# Side-chain changes in a minibinder designed against ClpS

The target was the bacterial ATP-dependent Clp protease adapter protein ClpS, which delivers N-end rule substrates to the ClpAP protease.

Target sequence: MHDVDAPDKLRQALPLSGMTRPPDPQEEDDPDLAVQTSDPELAEPPLYKVVLHNDDFTPMEFVVEVLQSFFSMDNEKAVQVMLAVHTQGKATCGIFTRDIAETKSHQVNQYARECQHPLLCDIDAAD

Starting binder, 88 residues: MSREERERRAREFLRRFKEDLVEALRGVEDEEEKKRRLREVLRKYAGEMMKKYGAAFRRFLSELIRLARKYGVDVEEVLREFAKAFAQ

This is the structural model for those sequences.
């Protein structure tokens, strides 16, 4: 990462975490910031949820490890999400911008395959 | 280990779990005591189950939910207590 600063000085406090921020972009005129303080086009970009899917072969302990390592969950939360995967067939692990969600999904799948587990992680639009 | 032996061990594990769960919850009217006892049984069994039993875990979880509900603990509460038991 060469430069983490926002290129727009009007966003001096660029959030490092997007997990709790709901997306609500509105179609407006040019986002080149003519009305930056009240312009909905300066809202957060569209968000995507990262989803884990249930299967009968991935050890539950591995699912918990994934949730802790890639989604920064504490143990209790990770177990809760793992249980939701089993009871509901799938569960959301977090909500991120598209690039981050794609990266996390890819990393989870790559790690699972390296460990020879069929665990499937994909993304879906949060809105 | 043979497939038959593995299946026998799984059935025995589930039987012991069910017996302990029933004994822990039978006759308990206090909701907080019931939850504490449920968590204690879960702590005993859930760790081992999480290590190796994808499909067997699903059966274990189904039986856990069914029996706990029989004694007045609903699904959300069961899952919450499970998570607490594993987290310690």
């Amino acid at each position: 990462m060469h430069d983490v600063d926002a290129p727009d000085k009007l966003r001096q406090a660029l959030p490092l975490s997007g997990m709790t921020r709901p997306p609500d972009p509105q179609e407006e005129d040019d986002p080149d910031l003519a009305v930056q303080t009240s312009d909905p086009e300066l809202a957060e970009p569209p968000l995507y949820k990262v989803v884990l899917h249930n299967d009968d072969f991935t050890p539950m302990e591995f699912v918990v490890e994934v949730l802790q390592s890639f989604f920064s969950m504490d143990n209790e939360k990770a177990v809760q999400v793992m249980l939701a995967v089993h009871t509901q067939g799938k569960a959301t692990c977090g909500i991120f911008t598209r690039d981050i969600a794609e990266t996390k999904s890819h990393q989870v799948n790559q790690y699972a395959r390296e460990c020879q587990h069929p665990l499937l992680c994909d993304i879906d639009a949060a809105d | 280990m043979s497939r038959e032996e593995r299946e026998r061990r799984a059935r025995e594990f589930l039987r012991r779990f069910k017996e302990d769960l029933v004994e822990a919850l039978r006759g308990v009217e206090d909701e907080e005591e019931k939850k504490r006892r449920l968590r204690e049984v879960l702590r005993k069994y859930a760790g081992e189950m999480m290590k190796k039993y994808g499909a067997a875990f699903r059966r274990f979880l189904s039986e856990l939910i069914r029996l706990a509900r029989k004694y007045g603990v609903d699904v959300e509460e069961v899952l919450r207590e499970f998570a607490k038991a594993f987290a310690q």

The site on ClpS comprised a loop running from N54 to P59 and the helical residues M60, E61, V64, N75, E76, V79, Q80, M82, L83, H86 and T87. It thus combined acidic groups with a hydrophobic surface.

All structures and binding outcomes here were predicted by computation, with no affinity measurements to support them. Each variant was made from, and compared with, the best design up to that point, called the template. Changes always refer to binder residues.

## Variant 1: G54→H and F57→W

The pair G54→H and F57→W, both in helix 3, underperformed the starting template by a wide margin in silico. Binder F57 had rested against target M60, M82, L83 and H86, while G54 had grazed target D56, T58, M60 and H86. The variant could not be placed reliably. Added bulk may have crowded the site, but the two changes could not be judged separately.

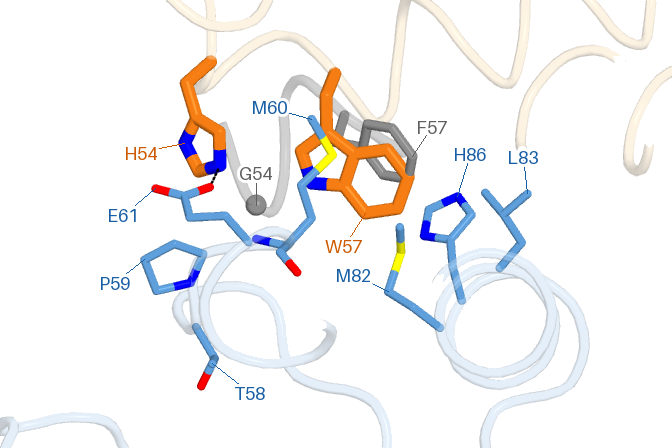
G54→H and F57→W near target T58, M60, M82, L83 and H86, with old side chains in gray, new ones in orange and target residues in blue. Throughout, dashed lines are the polar contacts of just the one model drawn; the text follows the consensus of the predictions, so the two can differ.

## Variant 2: F82→M

In helix 4, F82→M outperformed the template in silico and was carried forward. The phenylalanine had touched target V79 and L83, whereas methionine touched only L83. Binder M50 gained packing against target V64, and binder K52 took over from M50 in forming a backbone hydrogen bond to target M60. Binder L61 and A83 lost contact with target L83 and V79, respectively. A flexible hydrophobic chain may have let the helices settle better than a rigid ring did.

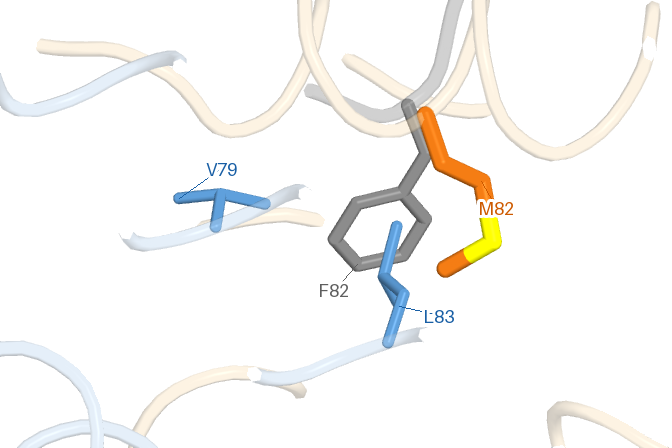
F82→M beside target V79 and L83.

## Variant 3: A87→T

The variant carrying A87→T, at the end of helix 4, underperformed in silico. Alanine had lain against target E76; threonine reached both N75 and E76, and binder M50 added packing against target E61. These gains did not explain the outcome, although the weaker helix preference of a β-branched residue may have contributed.

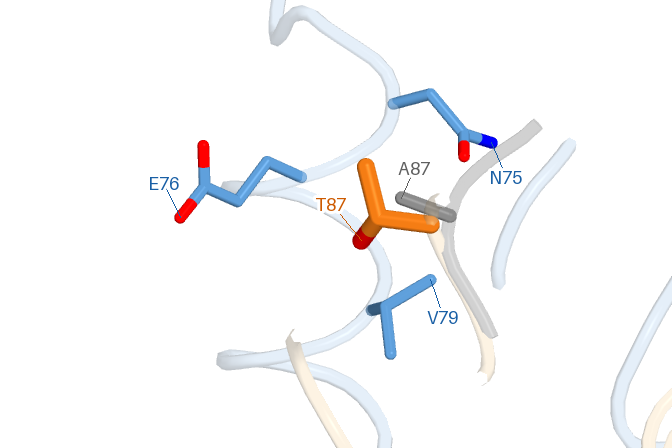
A87→T with target N75, E76 and V79.

## Variant 4: K51→Q

With K51→Q in helix 2, the design greatly underperformed the template in silico. Lysine had only brushed target P59 and E61, and glutamine made no lasting contact. Because electrostatic attraction does not require close packing, the loss of a positive charge near target E61 was a plausible cause.

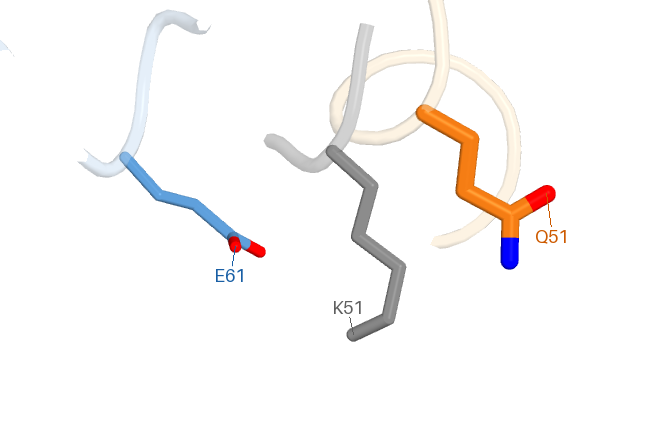
K51→Q next to target E61.

## Variant 5: K84→R

The helix 4 change K84→R underperformed in silico. Lysine had scarcely reached target E76, and arginine formed a salt bridge with it. However, binder M50 lost its packing against target V64, and binder K52 lost its backbone hydrogen bond to target M60. The new ion pair apparently did not repay those losses elsewhere in the interface.

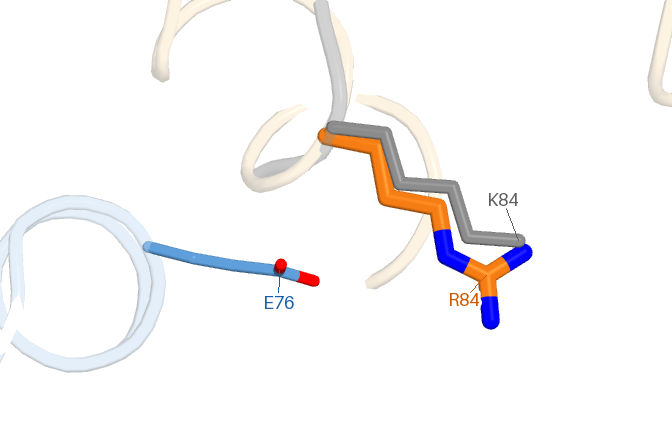
K84→R alongside target E76.

## Variant 6: Y53→L

Y53→L, in the loop between helices 2 and 3, outperformed the template in silico, and this variant replaced it. Tyrosine had contacted target F57. Leucine contacted both F57 and P59 of the target, and binder M50 gained packing against target E61. The branched aliphatic chain probably fitted these two nonpolar rings better than a flat phenol did.

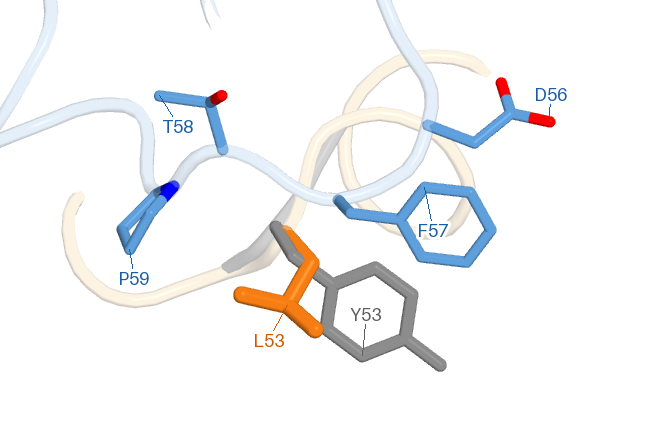
Y53→L beside target D56, F57, T58 and P59.

## Variant 7: L53→G and A55→P

Combining L53→G in the loop with A55→P in helix 3 gave a variant that strongly underperformed in silico. Glycine gave up the packing against target F57 and P59, only skimming D56 and T58. Proline still touched target D56 but lost alanine's backbone hydrogen bond to it, consistent with its lack of an amide hydrogen. Binder G54 also lost its backbone bond to target T58, and binder F57 its contact with target M82. Either change could have been responsible.

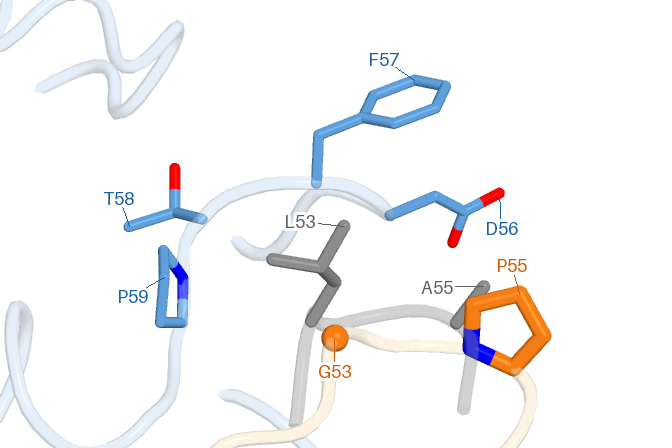
L53→G and A55→P with target residues D56 to P59.

## Variant 8: R58→Q

In silico, the helix 3 change R58→Q underperformed by a large margin. Arginine had formed a salt bridge with target D56, and no dependable binding arrangement was predicted with glutamine. The shorter, neutral side chain could not supply that ion pair, which suggested that it helped anchor this template.

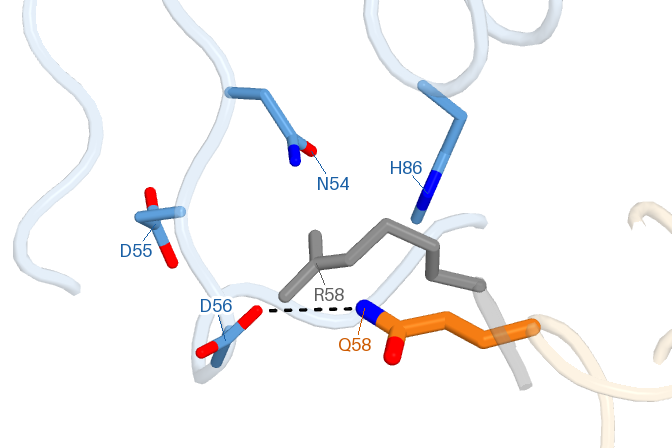
R58→Q near target N54, D55, D56 and H86.

## Variant 9: F86→H

F86→H in helix 4 heavily underperformed the template in silico. Phenylalanine had leaned on target V79, while the histidine variant had no well-defined position on the target. A polar imidazole, which is costly to remove from water, was probably a poor partner for valine.

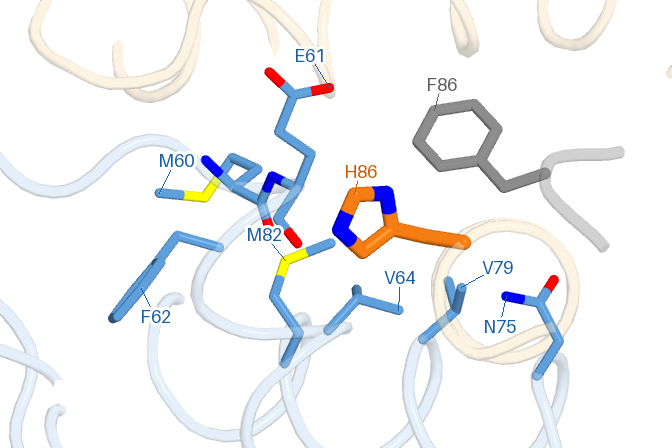
F86→H laid onto the template's pose, with target M60, V64, N75, V79 and M82 among the residues drawn.

## Variant 10: A55→N

Near the start of helix 3, A55→N underperformed severely in silico. Alanine had packed against target D56 and shared a backbone hydrogen bond with it. No reliable complex emerged with asparagine, so the cause was uncertain. Its polarity or lower helix propensity may have disturbed the close approach of the two backbones.

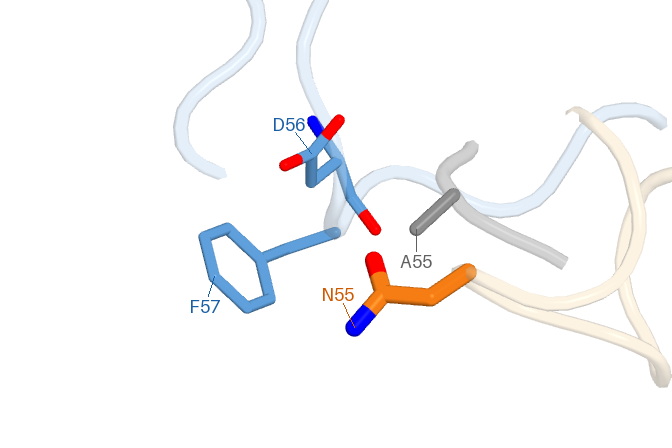
A55→N superimposed on the template's pose, beside target D56 and F57.

## Variant 11: R58→L

The R58→L variant greatly underperformed in silico. Arginine's salt bridge to target D56 was no longer possible, and the binder could not be docked with confidence. Leucine suits a helix but offers neither charge nor side-chain hydrogen bonds, a likely mismatch for this acidic part of the target loop.

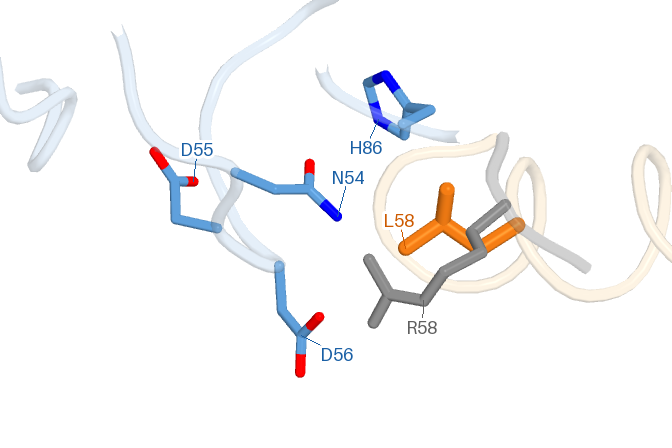
R58→L laid onto the template's pose, near target N54, D55, D56 and H86.

## Variant 12: M50→W

Introducing M50→W into helix 2 made the design underperform by a wide margin in silico. Methionine had nestled among target M60, E61 and V64, with a backbone hydrogen bond to E61. The tryptophan variant gave no trustworthy pose. A rigid indole was probably too bulky for the space that the slender methionine had occupied.

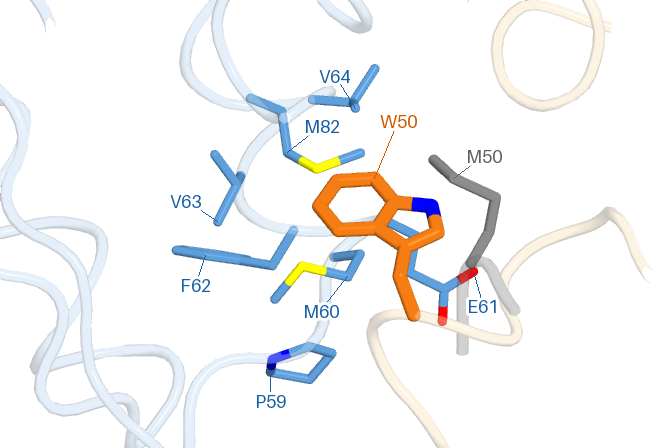
M50→W overlaid on the template's pose, with target residues P59 to V64 and M82.

## Variant 13: K52→M and F86→L

Together, K52→M in the loop and F86→L in helix 4 outperformed the template in silico, and both were carried forward. Binder M52 kept the backbone hydrogen bond to target M60, and L86 kept the packing against target V79. Binder L79 and A83 lost contact with target L83 and Q80, respectively. The contacts did not account for the gain, and neither change was tested alone. Position 86 evidently did not need an aromatic ring in this setting.

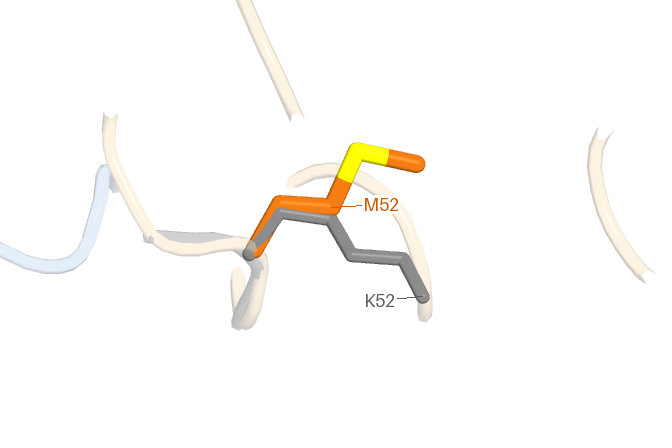
K52→M, with no target residue near enough to be drawn.

## Variant 14: R58→Q

Applied to the template now carrying M52 and L86, R58→Q underperformed in silico. Glutamine exchanged the salt bridge to target D56 for hydrogen bonds to target N54 and H86, including the H86 backbone. The deficit was smaller than in variant 8, suggesting that neutral hydrogen bonds could partly substitute for the ion pair on this template.

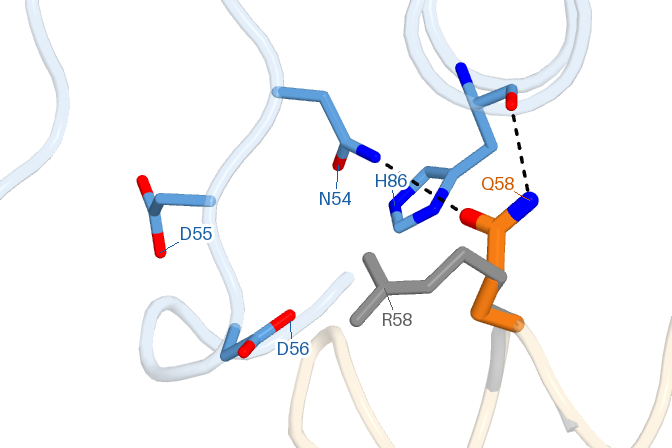
R58→Q with target N54, D55, D56 and H86.

## Variant 15: M82→F

The reversion M82→F strongly underperformed the template in silico. Both side chains touched target L83, and binder L86 gained a contact there too. However, binder M50 lost packing against target E61, and binder L79 against target T87. As variant 2 had suggested, the ring appeared to alter how other parts of the binder were seated.

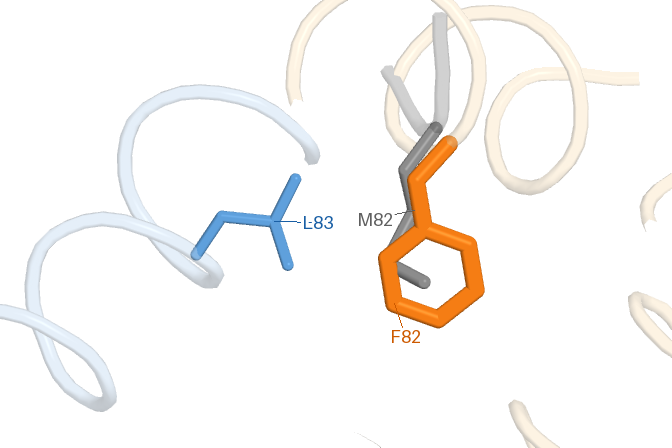
M82→F beside target L83.

## Variant 16: M82→R

In silico, M82→R underperformed heavily. Unlike methionine, which had rested on target L83, arginine held no stable contact, and the binder shifted. Binder M50, K51 and L53 gained interactions with target M60, E61 and T58, respectively. Meanwhile, M50 left target V64, and binder M52 and G54 lost their backbone bonds to target M60 and T58. A charged group was probably poorly tolerated against the target's leucine.

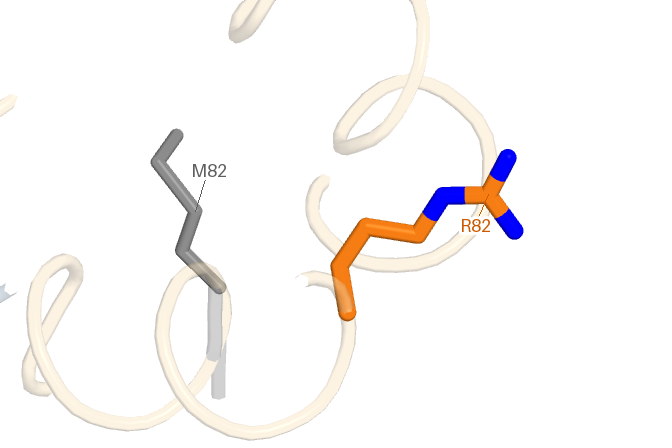
M82→R with the old binder laid onto the new pose and no target residue within drawing distance.

## Variant 17: L53→Y and A55→Y

The double change L53→Y and A55→Y underperformed the template in silico. Binder Y53 retained the contacts with target F57 and P59, and Y55 retained both packing and the backbone bond with target D56, so the contacts left the result unexplained. Variant 6 had favored leucine over tyrosine at position 53, but the contribution of A55→Y remained unknown.

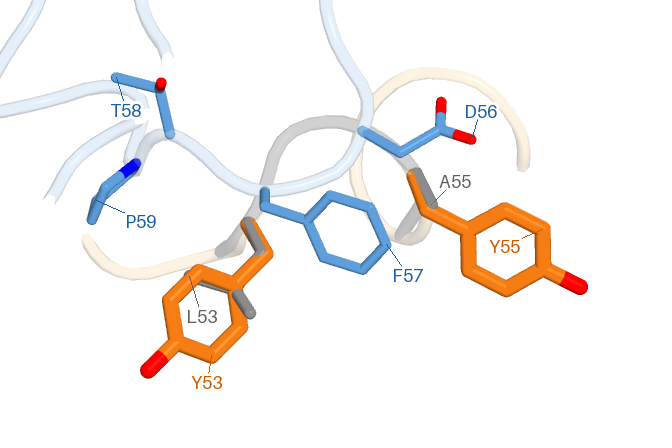
L53→Y and A55→Y near target D56, F57, T58 and P59.

## Variant 18: M50→K and A87→T

A variant with M50→K and A87→T underperformed in silico. Lysine kept none of methionine's contacts with target M60, E61 and V64, while threonine touched target N75 and V79 as well as E76. The binder moved, bringing its R58 against target H86 and its L61 against target L83 and T87. Binder M52 lost its bond to target M60, and L53 left target F57 and P59. Losing methionine's packing probably mattered, although A87→T had also underperformed alone.

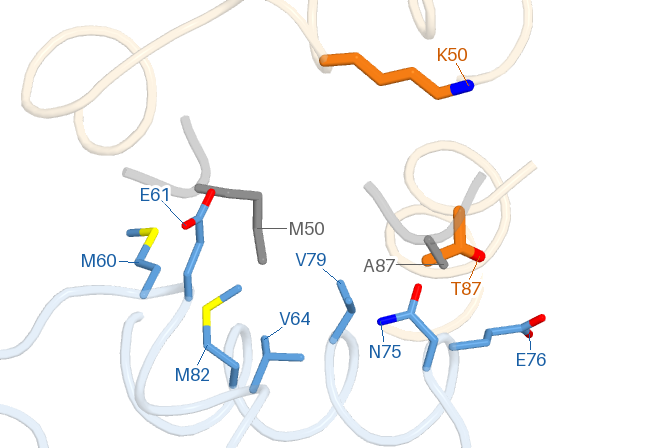
M50→K and A87→T with target M60, E61, V64, N75, E76, V79 and M82.

## Variant 19: A55→S

A55→S underperformed the template by a large margin in silico. Serine preserved the packing and backbone bond with target D56, but binder M50 lost contact with target M60, and binder L53 with target F57. The added hydroxyl may have perturbed the start of helix 3, though the local contacts did not explain so large an effect.

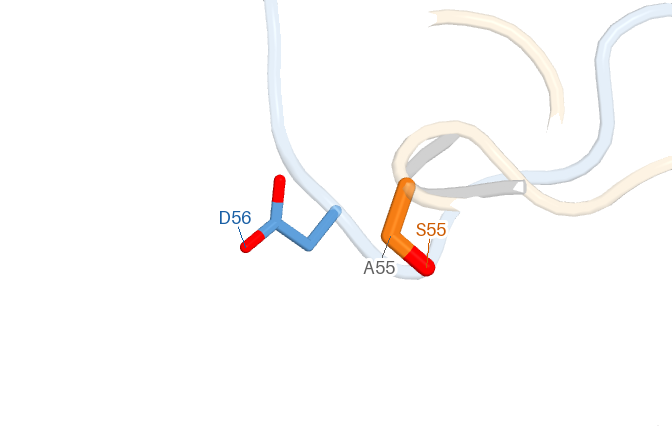
A55→S next to target D56.

## The final design

The best design overall was variant 13, which carried K52→M, Y53→L, F82→M and F86→L. It far outperformed the starting binder in silico, and its interface was predicted with confidence.

Final sequence: MSREERERRAREFLRRFKEDLVEALRGVEDEEEKKRRLREVLRKYAGEMMKMLGAAFRRFLSELIRLARKYGVDVEEVLREMAKALAQ

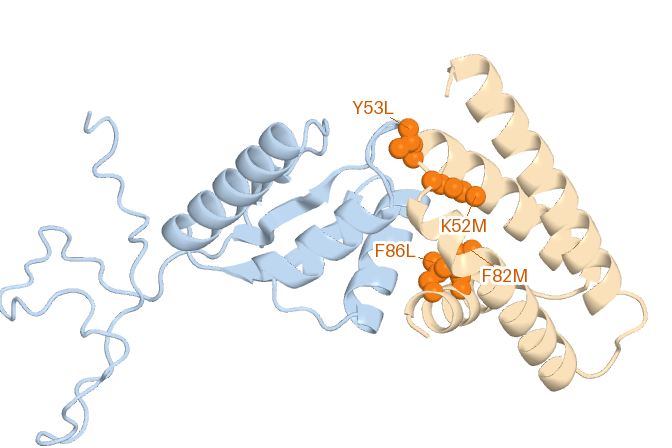
The whole final complex, with the target in pale blue, the binder in pale orange and side chains that differ from the start as orange spheres.

## What the predictions favored against ClpS

Along the target loop and the adjoining helix, the predictions favored close backbone pairing: binder M50 with target E61, M52 with target M60, G54 with target D56 and T58, and A55 with target D56. Alanine at binder position 55 was much preferred to serine or asparagine. Two positive charges flanked this pairing, with binder K51 and R58 forming salt bridges to target E61 and D56 in the final model. Every neutral replacement tried at either position underperformed.

On the nonpolar surface, the predictions favored mostly medium-sized hydrophobic side chains. These were methionine at binder position 50 against target M60 and V64, leucine at 53 against target F57 and P59, and methionine at 82 against target L83. Leucine at 86 covered target V79, though it was tested only together with K52→M. Binder F57 lay against target M60, M82, L83 and H86, while binder L79 and A87 met target T87 and E76.

The predictions disfavored tryptophan at binder position 50, phenylalanine or arginine at 82, histidine at 86, and the joint enlargement of 54 and 57. Extra contacts did not in themselves improve predicted binding, as arginine at 84 and threonine at 87 showed. The favored changes were those that adjusted hydrophobic side chains while keeping backbone pairing and both flanking charges.